The target was a flagellar protein from Bacillaceae, possibly a single domain of it. Its binding site spanned helices and loops, with a hydrophobic patch, an acidic stretch of helix and several exposed arginines.

Target sequence: MGELANCPRCNALFMKEFKTICDKCYKEEERDFDTVYQFIRKKENRTSTVDEVVEATGVKRDIIMKFVKEGRLRTSIFSNLTYPCQKCGEPIKEGKICENCTSEINNELKREQEIEEVEKANKIKERKHSTYISEVTSRKNHR

Starting minibinder, 65 residues: DRLDRAIRRMRRDFLRNRRNPRNYRFEFGGYIIERIPDDDDDDDDYFFIARDKRRGRRYLFAIRQ

Predicted complex (target, then binder):
């Protein structure tokens, strides 16, 4: 389903369907993609960092990082194309946060789930002292 | 997922044929994959562009000999 949105690159209104930027910015990014891939695929440039690619090509850092994040430059042979983890700043090649930060979040979620299960168990014990079941439980689930 | 499947199918076809034509082209799963011409004779890596036929989005990848 398409909807009107402002392009995050140029602020122009466009119909947001498959693309997340307007057609003008999309074509500019495809030209930038051509520039970057022609540079990075050469043997002497294959190990360039993102900043070295910026310096050599003039393509903005954010654009190159977007290509890496979107998996458009796909191969381990670009060993130095990394970007910082959003949480800790450690260099990563995919996703938004590194494996260590992912583990920390999952551990926090696991602890929250365990606390919630204990709270549910306590509420169930309280209801078992009642002489009959309350209608409140069906309202809590909304259905 | 779909792109990875297309790449795996293309890789099998490319390596099985034991040829490196400069205009190699492969289609699978809504993607067109074409070899980027080699500009260095001693490079062991073959580079390809995969294009999403519907969106036109392009992806660069390599196959190592």
């Amino acid at each position: 389903m398409g909807e009107l949105a402002n392009c995050p690159r140029c602020n122009a209104l466009f119909m947001k369907e498959f693309k997340t930027i307007c057609d003008k910015c999309y074509k500019e990014e495809e030209r930038d993609f051509d520039t970057v891939y022609q540079f990075i695929r050469k043997k002497e440039n294959r190990t360039s960092t993102v900043d070295e690619v910026v310096e050599a090509t003039g393509v903005k850092r954010d654009i190159i990082m977007k290509f890496v994040k979107e998996g458009r430059l796909r191969t381990s042979i670009f060993s130095n194309l990394t970007y910082p983890c959003q949480k800790c700043g450690e260099p990563i090649k995919e996703g938004k946060i590194c494996e260590n930060c992912t583990s920390e979040i999952n551990n926090e979620l696991k602890r929250e789930q365990e606390i919630e299960e204990v709270e549910k168990a306590n509420k169930i014990k309280e209801r078992k002292h009642s002489t009959y079941i309350s209608e409140v439980t069906s309202r809590k689930n909304h259905r | 997922d779909r792109l990875d499947r297309a790449i795996r199918r293309m890789r099998r076809d490319f390596l099985r044929n034991r040829r490196n034509p400069r205009n190699y082209r492969f289609e699978f799963g809504g993607y067109i994959i074409e070899r980027i011409p080699d500009d260095d004779d001693d490079d062991d890596d073959y580079f390809f562009i995969a294009r999403d036929k519907r969106r036109g989005r392009r992806y660069l990848f390599a196959i190592r000999q």

All structures were computed, and every statement about binding rests on a prediction for the interface, with nothing measured. Target residues are identified as such below; all others belong to the binder.

In the starting model, the binder's fourth strand ran along a target loop, with Leu60 making backbone hydrogen bonds to target Arg72 and Arg74. Phe47 and Ile49 on the third strand joined Leu60 and Ala62 in covering target Tyr37, Leu73, Ile77 and Phe78, while Arg58 reached target Glu30 and Asp34. Each variant was made from, and compared with, the reference, meaning the best design up to that point.

Asp45→Thr + Arg57→Leu was predicted to be neutral. On the third strand, Thr45 still lay against target Arg46, but without the salt bridge. On the fourth, Leu57 gave up a salt bridge to target Glu70 while removing a positive charge beside target Arg72, effects that may have offset each other.

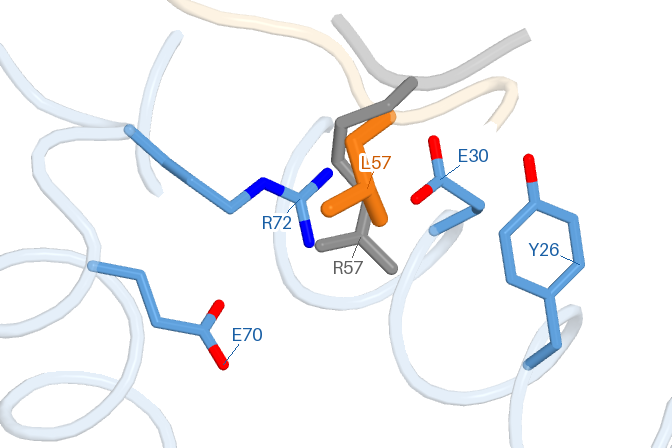
Arg57→Leu, with the old side chain in gray, the new one in orange and target Tyr26, Glu30, Glu70 and Arg72 in blue. Throughout, dashed lines are the polar contacts of just the one model drawn; the text follows the consensus of the predictions, so the two can differ.

With Arg57→Gln + Arg64→Ser, computed binding stayed about level. Gln57 remained against target Arg72, again shedding both an attraction and a repulsion. Position 64, further along the fourth strand, only grazed target Ile77 with either side chain.

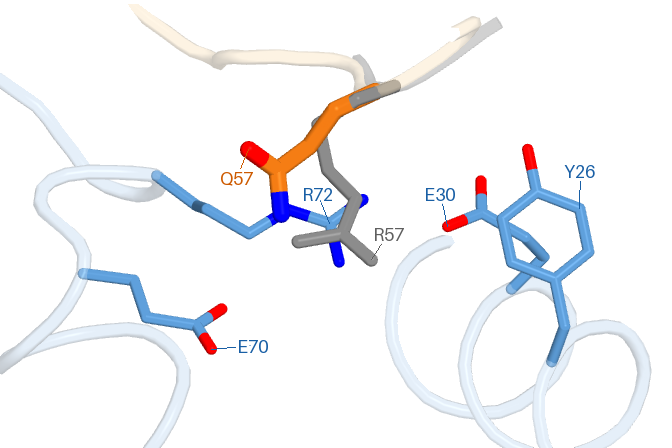
Arg57→Gln beside target Tyr26, Glu30, Glu70 and Arg72.

Arg18→Gly + Arg57→Leu came out about even with the reference in the prediction. Loop position 18 had no consistent target contact before or after. Leu57 only brushed the target, and Gly56 gained a backbone hydrogen bond to target Tyr26 as Arg55 left target Phe18. The salt bridge to target Glu70 again looked dispensable.

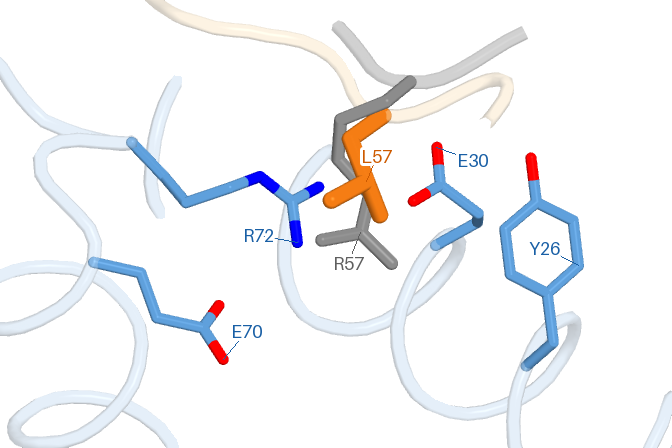
Arg57→Leu with target Tyr26, Glu30, Glu70 and Arg72.

Arg58→Tyr + Ala62→Tyr was predicted to bind far more weakly. Arg58 had formed salt bridges with target Glu30 and Asp34 and rested on target Phe33, while Ala62 had sat against target Ile77. The variant could not be placed reliably, so its contacts were unknown. Lost charge pairing at 58 or crowding at 62 could have been responsible.

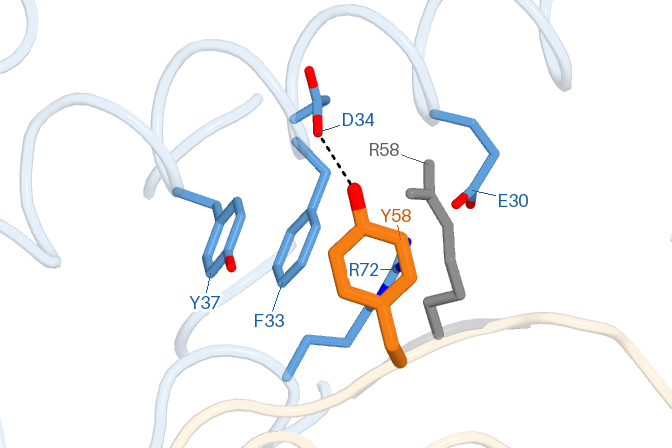
Arg58→Tyr with target Glu30, Phe33, Asp34, Tyr37 and Arg72.

For Ile49→Trp + Ala62→Trp, computed binding went down sharply. Trp49 added target Phe33 to its contact with target Tyr37, and Trp62 touched target Ser76 as well as Ile77. However, Arg58 lost its hydrogen bond to the backbone of target Glu30, and Ile36 left target Arg41. The large rings may have made their new contacts at the expense of the surrounding fit.

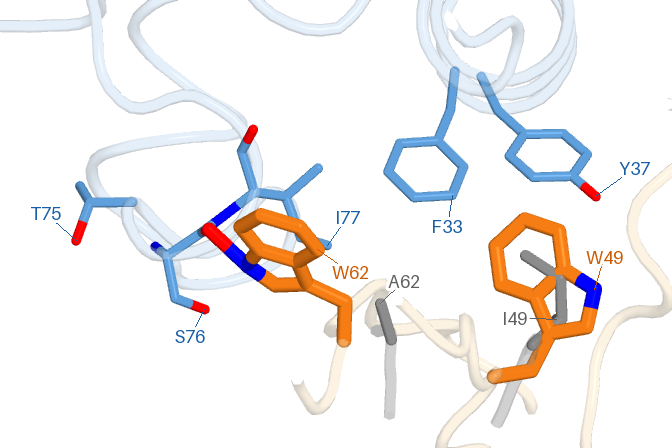
Ile49→Trp + Ala62→Trp near target Phe33, Tyr37, Ser76 and Ile77.

Arg57→Asn + Leu60→Met was predicted to be harmless, though no improvement. Asn57 hydrogen-bonded to target Arg72. Met60 preserved leucine's backbone pairing and its contacts with target Tyr37, Leu73 and Phe78, and also reached target Arg41. A flexible nonpolar chain of similar size apparently suited this patch about equally well.

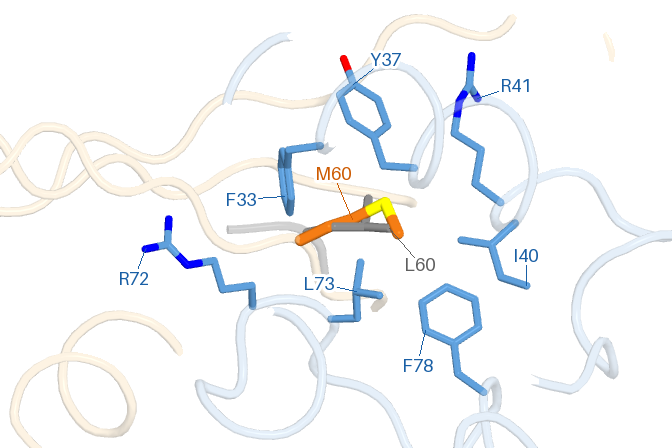
Leu60→Met among target Tyr37, Arg41, Leu73 and Phe78.

Phe47→Trp + Arg57→Asp left computed binding essentially unchanged. Trp47 retained target Arg41, Arg46 and Phe78 as neighbors and extended to target Ile77. Asp57 lay against target Arg72 without the bridge to target Glu70, while Arg51 gained a hydrogen bond to target Tyr26 and a salt bridge to target Glu30. These additions brought no net advantage.

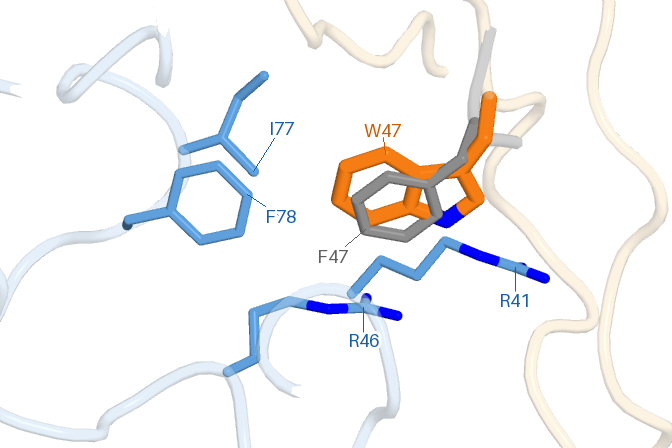
Phe47→Trp among target Arg41, Arg46, Ile77 and Phe78.

Ile36→Ala + Tyr59→Glu came out behind in the prediction. The shortened loop residue at 36 still touched target Tyr37 but no longer target Arg41. Tyr59 had covered target Gly71 and Arg72; glutamate kept the latter contact and formed a salt bridge with target Arg74. Ile49 also parted from target Tyr37, so lost nonpolar contact may have outweighed the new charge pair.

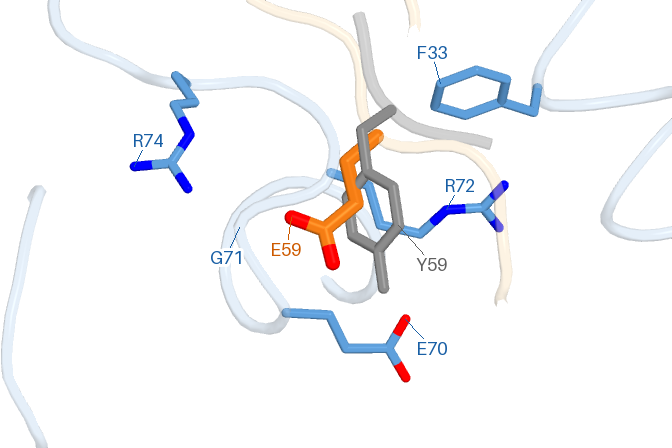
Tyr59→Glu beside target Gly71, Arg72 and Arg74.

Leu3→Phe + Arg58→Leu + Ala62→Gly was predicted to be strongly deleterious, and no dependable bound arrangement emerged. Leu3, on the first helix, had touched target Arg74. Leucine at 58 could not pair with the target's acids, and glycine at 62 lacked the methyl group that had met target Ile77. Any of the three replacements could have contributed.

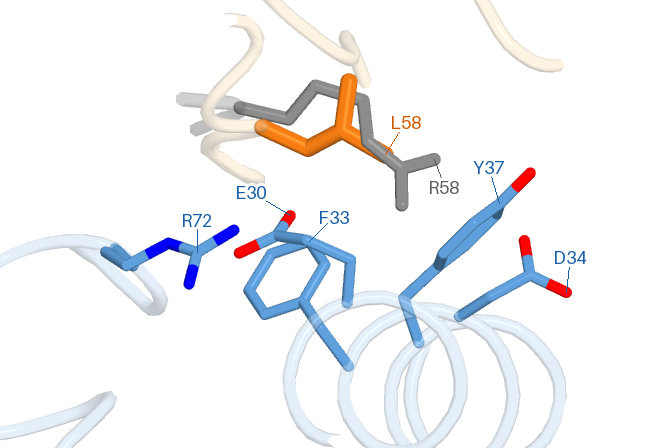
Arg58→Leu with target Glu30, Phe33, Asp34 and Arg72.

With Phe47→Lys + Arg57→Gln, the binder was predicted to bind much more weakly. Lys47 kept contact with target Arg41 but lost target Arg46 and Phe78, while Gln57 rested on target Arg72 as in the earlier neutral variant. Lysine was therefore the likelier cause, since it removed an aromatic surface and put a positive charge near target arginines.

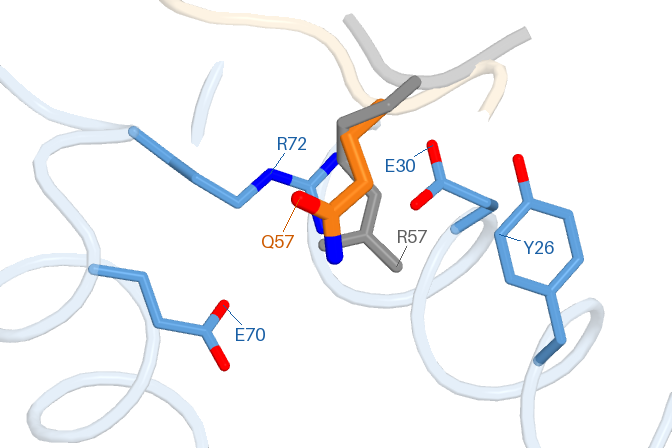
Arg57→Gln near target Glu70 and Arg72.

Asp43→Trp + Arg58→Asp came out far behind in the prediction, with no trustworthy model of the complex. The loop replacement removed the acid that had paired with target Arg46. The other reversed the charge facing target Glu30 and Asp34, plausibly turning attraction into repulsion.

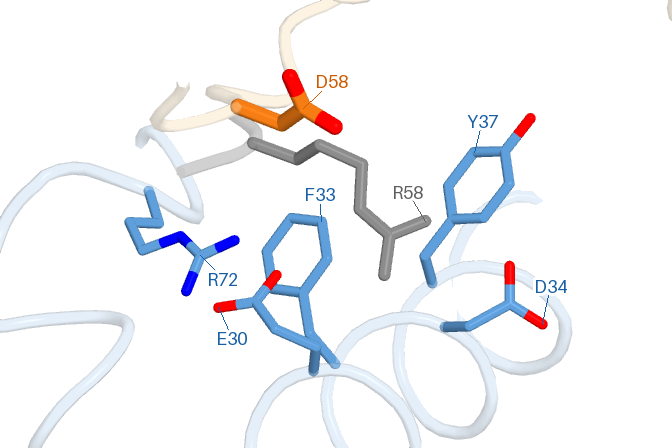
Arg58→Asp with target Glu30, Phe33, Asp34 and Arg72.

After Ile7→Val + Asp45→Gln + Arg55→Thr, computed binding went down. Val7, on the first helix, lost a marginal contact with target Arg74, and Gln45 lost the salt bridge to target Arg46. Thr55, in a loop, traded contact with target Phe18 for a backbone hydrogen bond to target Tyr26. Similar losses at 45 and 55 had been tolerated before, so the contacts did not clearly explain the decline.

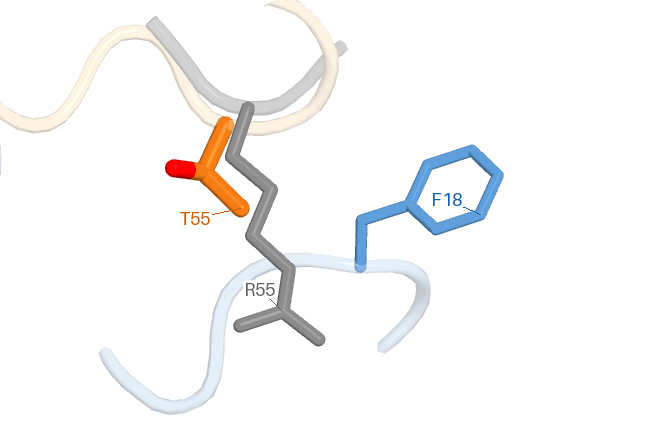
Arg55→Thr beside target Phe18.

Arg55→Phe + Leu60→Trp was predicted to be harmful. Phe55 stayed on target Phe18. Trp60 kept leucine's contacts and added target Phe33, Ile40 and Arg41, but Phe47 lost its own contact with that arginine. The bulky indole may have competed with its neighbor for space, although its effect was not isolated.

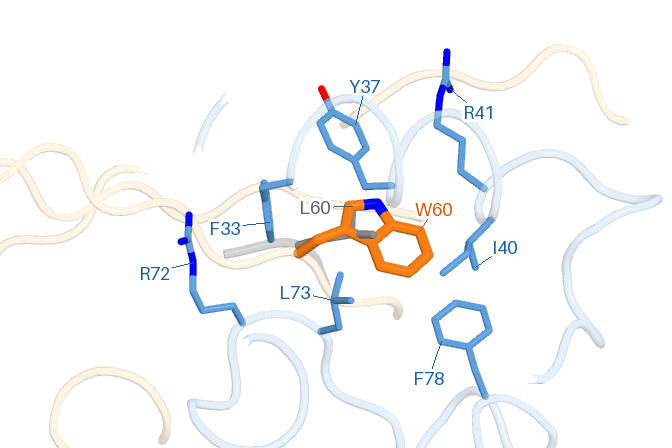
Leu60→Trp among target Phe33, Tyr37, Ile40, Arg41, Leu73 and Phe78.

Asp4→Glu + Phe47→Trp + Phe61→Leu was predicted to bind more tightly and replaced the starting design as the reference. Glu4 maintained the first helix's salt bridge to target Arg74, and Trp47 again reached target Ile77, offering a broad ring well suited to the neighboring arginines. Leu61 only skimmed target Arg74, where phenylalanine had rested, and Leu60 lost its backbone hydrogen bond to that residue. Because Trp47 had also appeared in a neutral variant, the gain could not be assigned to it alone.

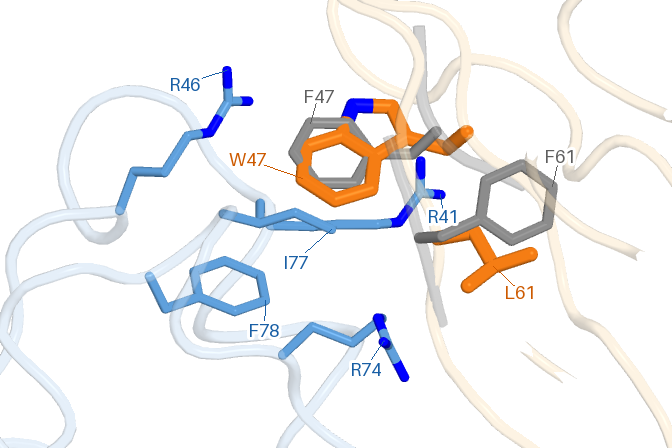
Phe47→Trp + Phe61→Leu with target Arg41, Arg46, Arg74, Ile77 and Phe78.

With Tyr46→Val + Arg57→Gln, computed binding went up, and both replacements were carried forward. Position 46, on the third strand, made no persistent target contact in either form. Gln57 gave up the bridge to target Glu70 and relieved the like-charge approach to target Arg72, an exchange that had brought no gain earlier. Valine's preference for strands may have helped, but the contacts left the improvement unexplained.

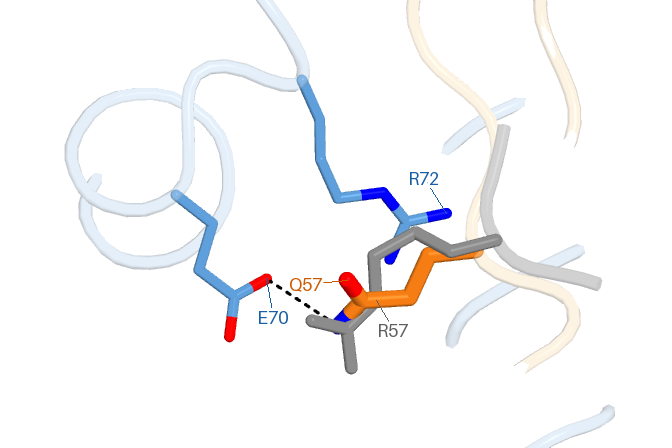
Arg57→Gln alongside target Glu70 and Arg72.

Asp40→Glu + Asp42→Trp was predicted to be neutral and was not retained. Position 40 shifted a glancing contact from target Lys43 to target Glu44, and Trp42 only brushed target Lys43, with which aspartate had formed a salt bridge. That loop charge pair seemed to contribute little.

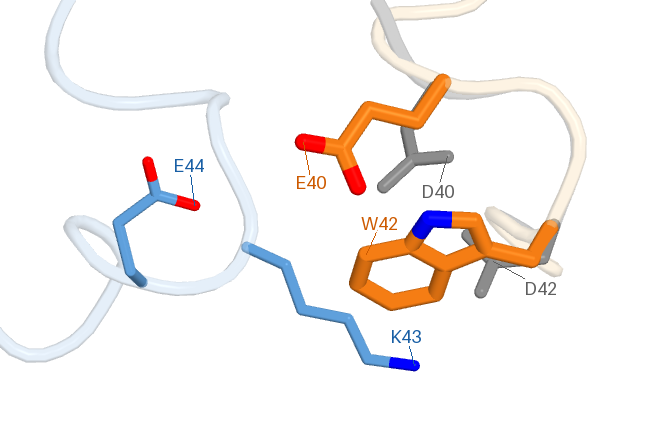
Asp40→Glu + Asp42→Trp near target Lys43 and Glu44.

Ile36→Leu + Asp45→Tyr came out ahead in the prediction and became the reference. Leu36 stayed against target Arg41 but left target Tyr37, and Tyr45 lay against target Arg46 in place of the salt bridge. An aromatic ring can associate favorably with arginine, which might explain why the threonine and glutamine variants had shown no such gain. The contribution of Leu36 could not be separated, however.

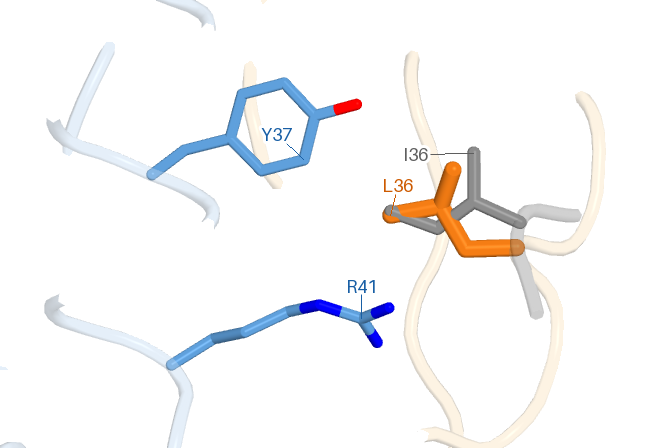
Ile36→Leu beside target Tyr37 and Arg41.

For Glu4→Gly + Arg58→His, computed binding went down steeply. Gly4 lost the salt bridge to target Arg74 and may also have loosened its helix. His58 still touched target Phe33 and hydrogen-bonded to target Asp34, but the salt bridges to target Glu30 and Asp34 were gone. Shorter and mostly uncharged, histidine was probably a poor substitute for arginine here.

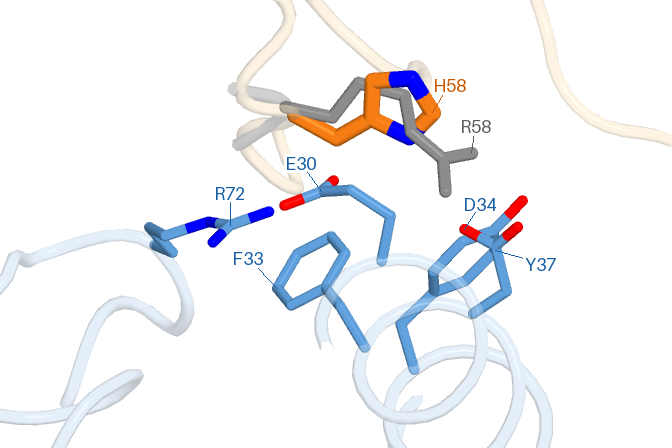
Arg58→His with target Glu30, Phe33, Asp34 and Arg72.

Leu36→Glu + Asp42→Ser + Leu60→Glu was predicted to be very harmful. Position 36 moved from target Arg41 to target Tyr37, and Ser42 reduced the salt bridge with target Lys43 to a hydrogen bond. Glu60 kept the backbone pairing with target Arg72 and hydrogen-bonded to the backbone of target Arg74, but lost target Leu73. Holding its charge against target Tyr37 and Phe78, partly away from water, was a plausible main cost.

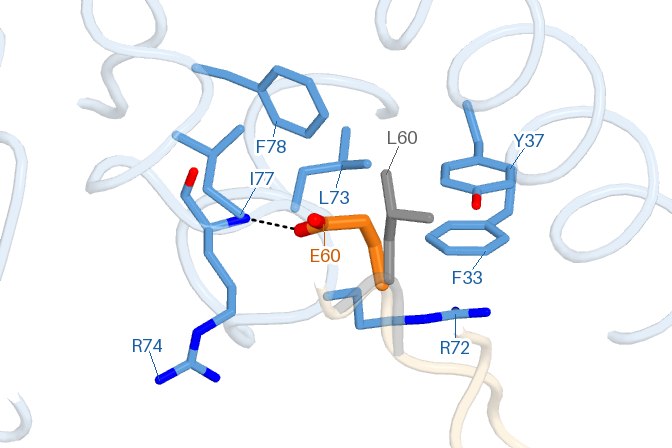
Leu60→Glu among target Tyr37, Arg72, Leu73, Arg74 and Phe78, with the old binder superimposed on the new pose.

The best design overall was the reference reached with Ile36→Leu + Asp45→Tyr, which also carried Asp4→Glu + Tyr46→Val + Phe47→Trp + Arg57→Gln + Phe61→Leu. It was predicted to bind far more tightly than the starting design, and its interface was modelled with confidence.

Final sequence: DRLERAIRRMRRDFLRNRRNPRNYRFEFGGYIIERLPDDDDDDDYVWFIARDKRRGQRYLLAIRQ

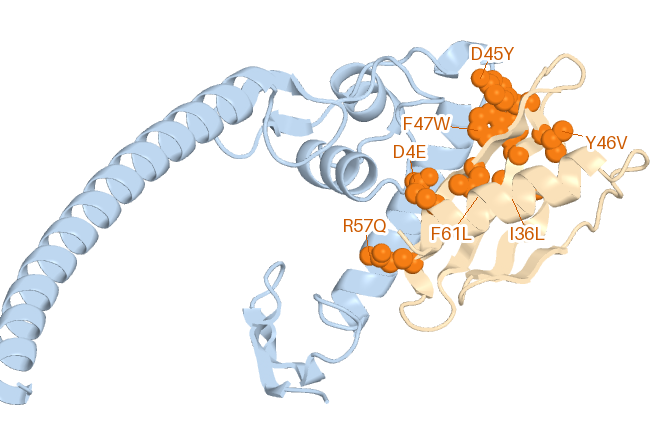
The whole final complex, with the target in pale blue, the binder in pale orange and side chains that differ from the start as orange spheres.

Taken together, the predictions favored a binder strand paired with the backbone of target Arg72, carrying arginine at 58 to meet target Glu30 and Asp34, and leucine or methionine at 60 to cover target Tyr37, Leu73 and Phe78. Beside it they favored an aromatic residue at 47, against target Arg41, Arg46 and Phe78. The best combination also placed Leu36 and Tyr45 against those arginines, Tyr59 over target Gly71 and Arg72, and an acid at 4 opposite target Arg74. Position 57 accepted varied side chains, and loop positions 40 and 42 also appeared tolerant.

The predictions disfavored every variant that replaced Arg58, put a charge at 47 or 60, or departed from Ala62, as well as those with tryptophan at 49 or 60. Since replacements always came in groups, these preferences remained inferences. They pointed toward matching the acidic helix with a long positive side chain and covering the hydrophobic patch without overfilling it.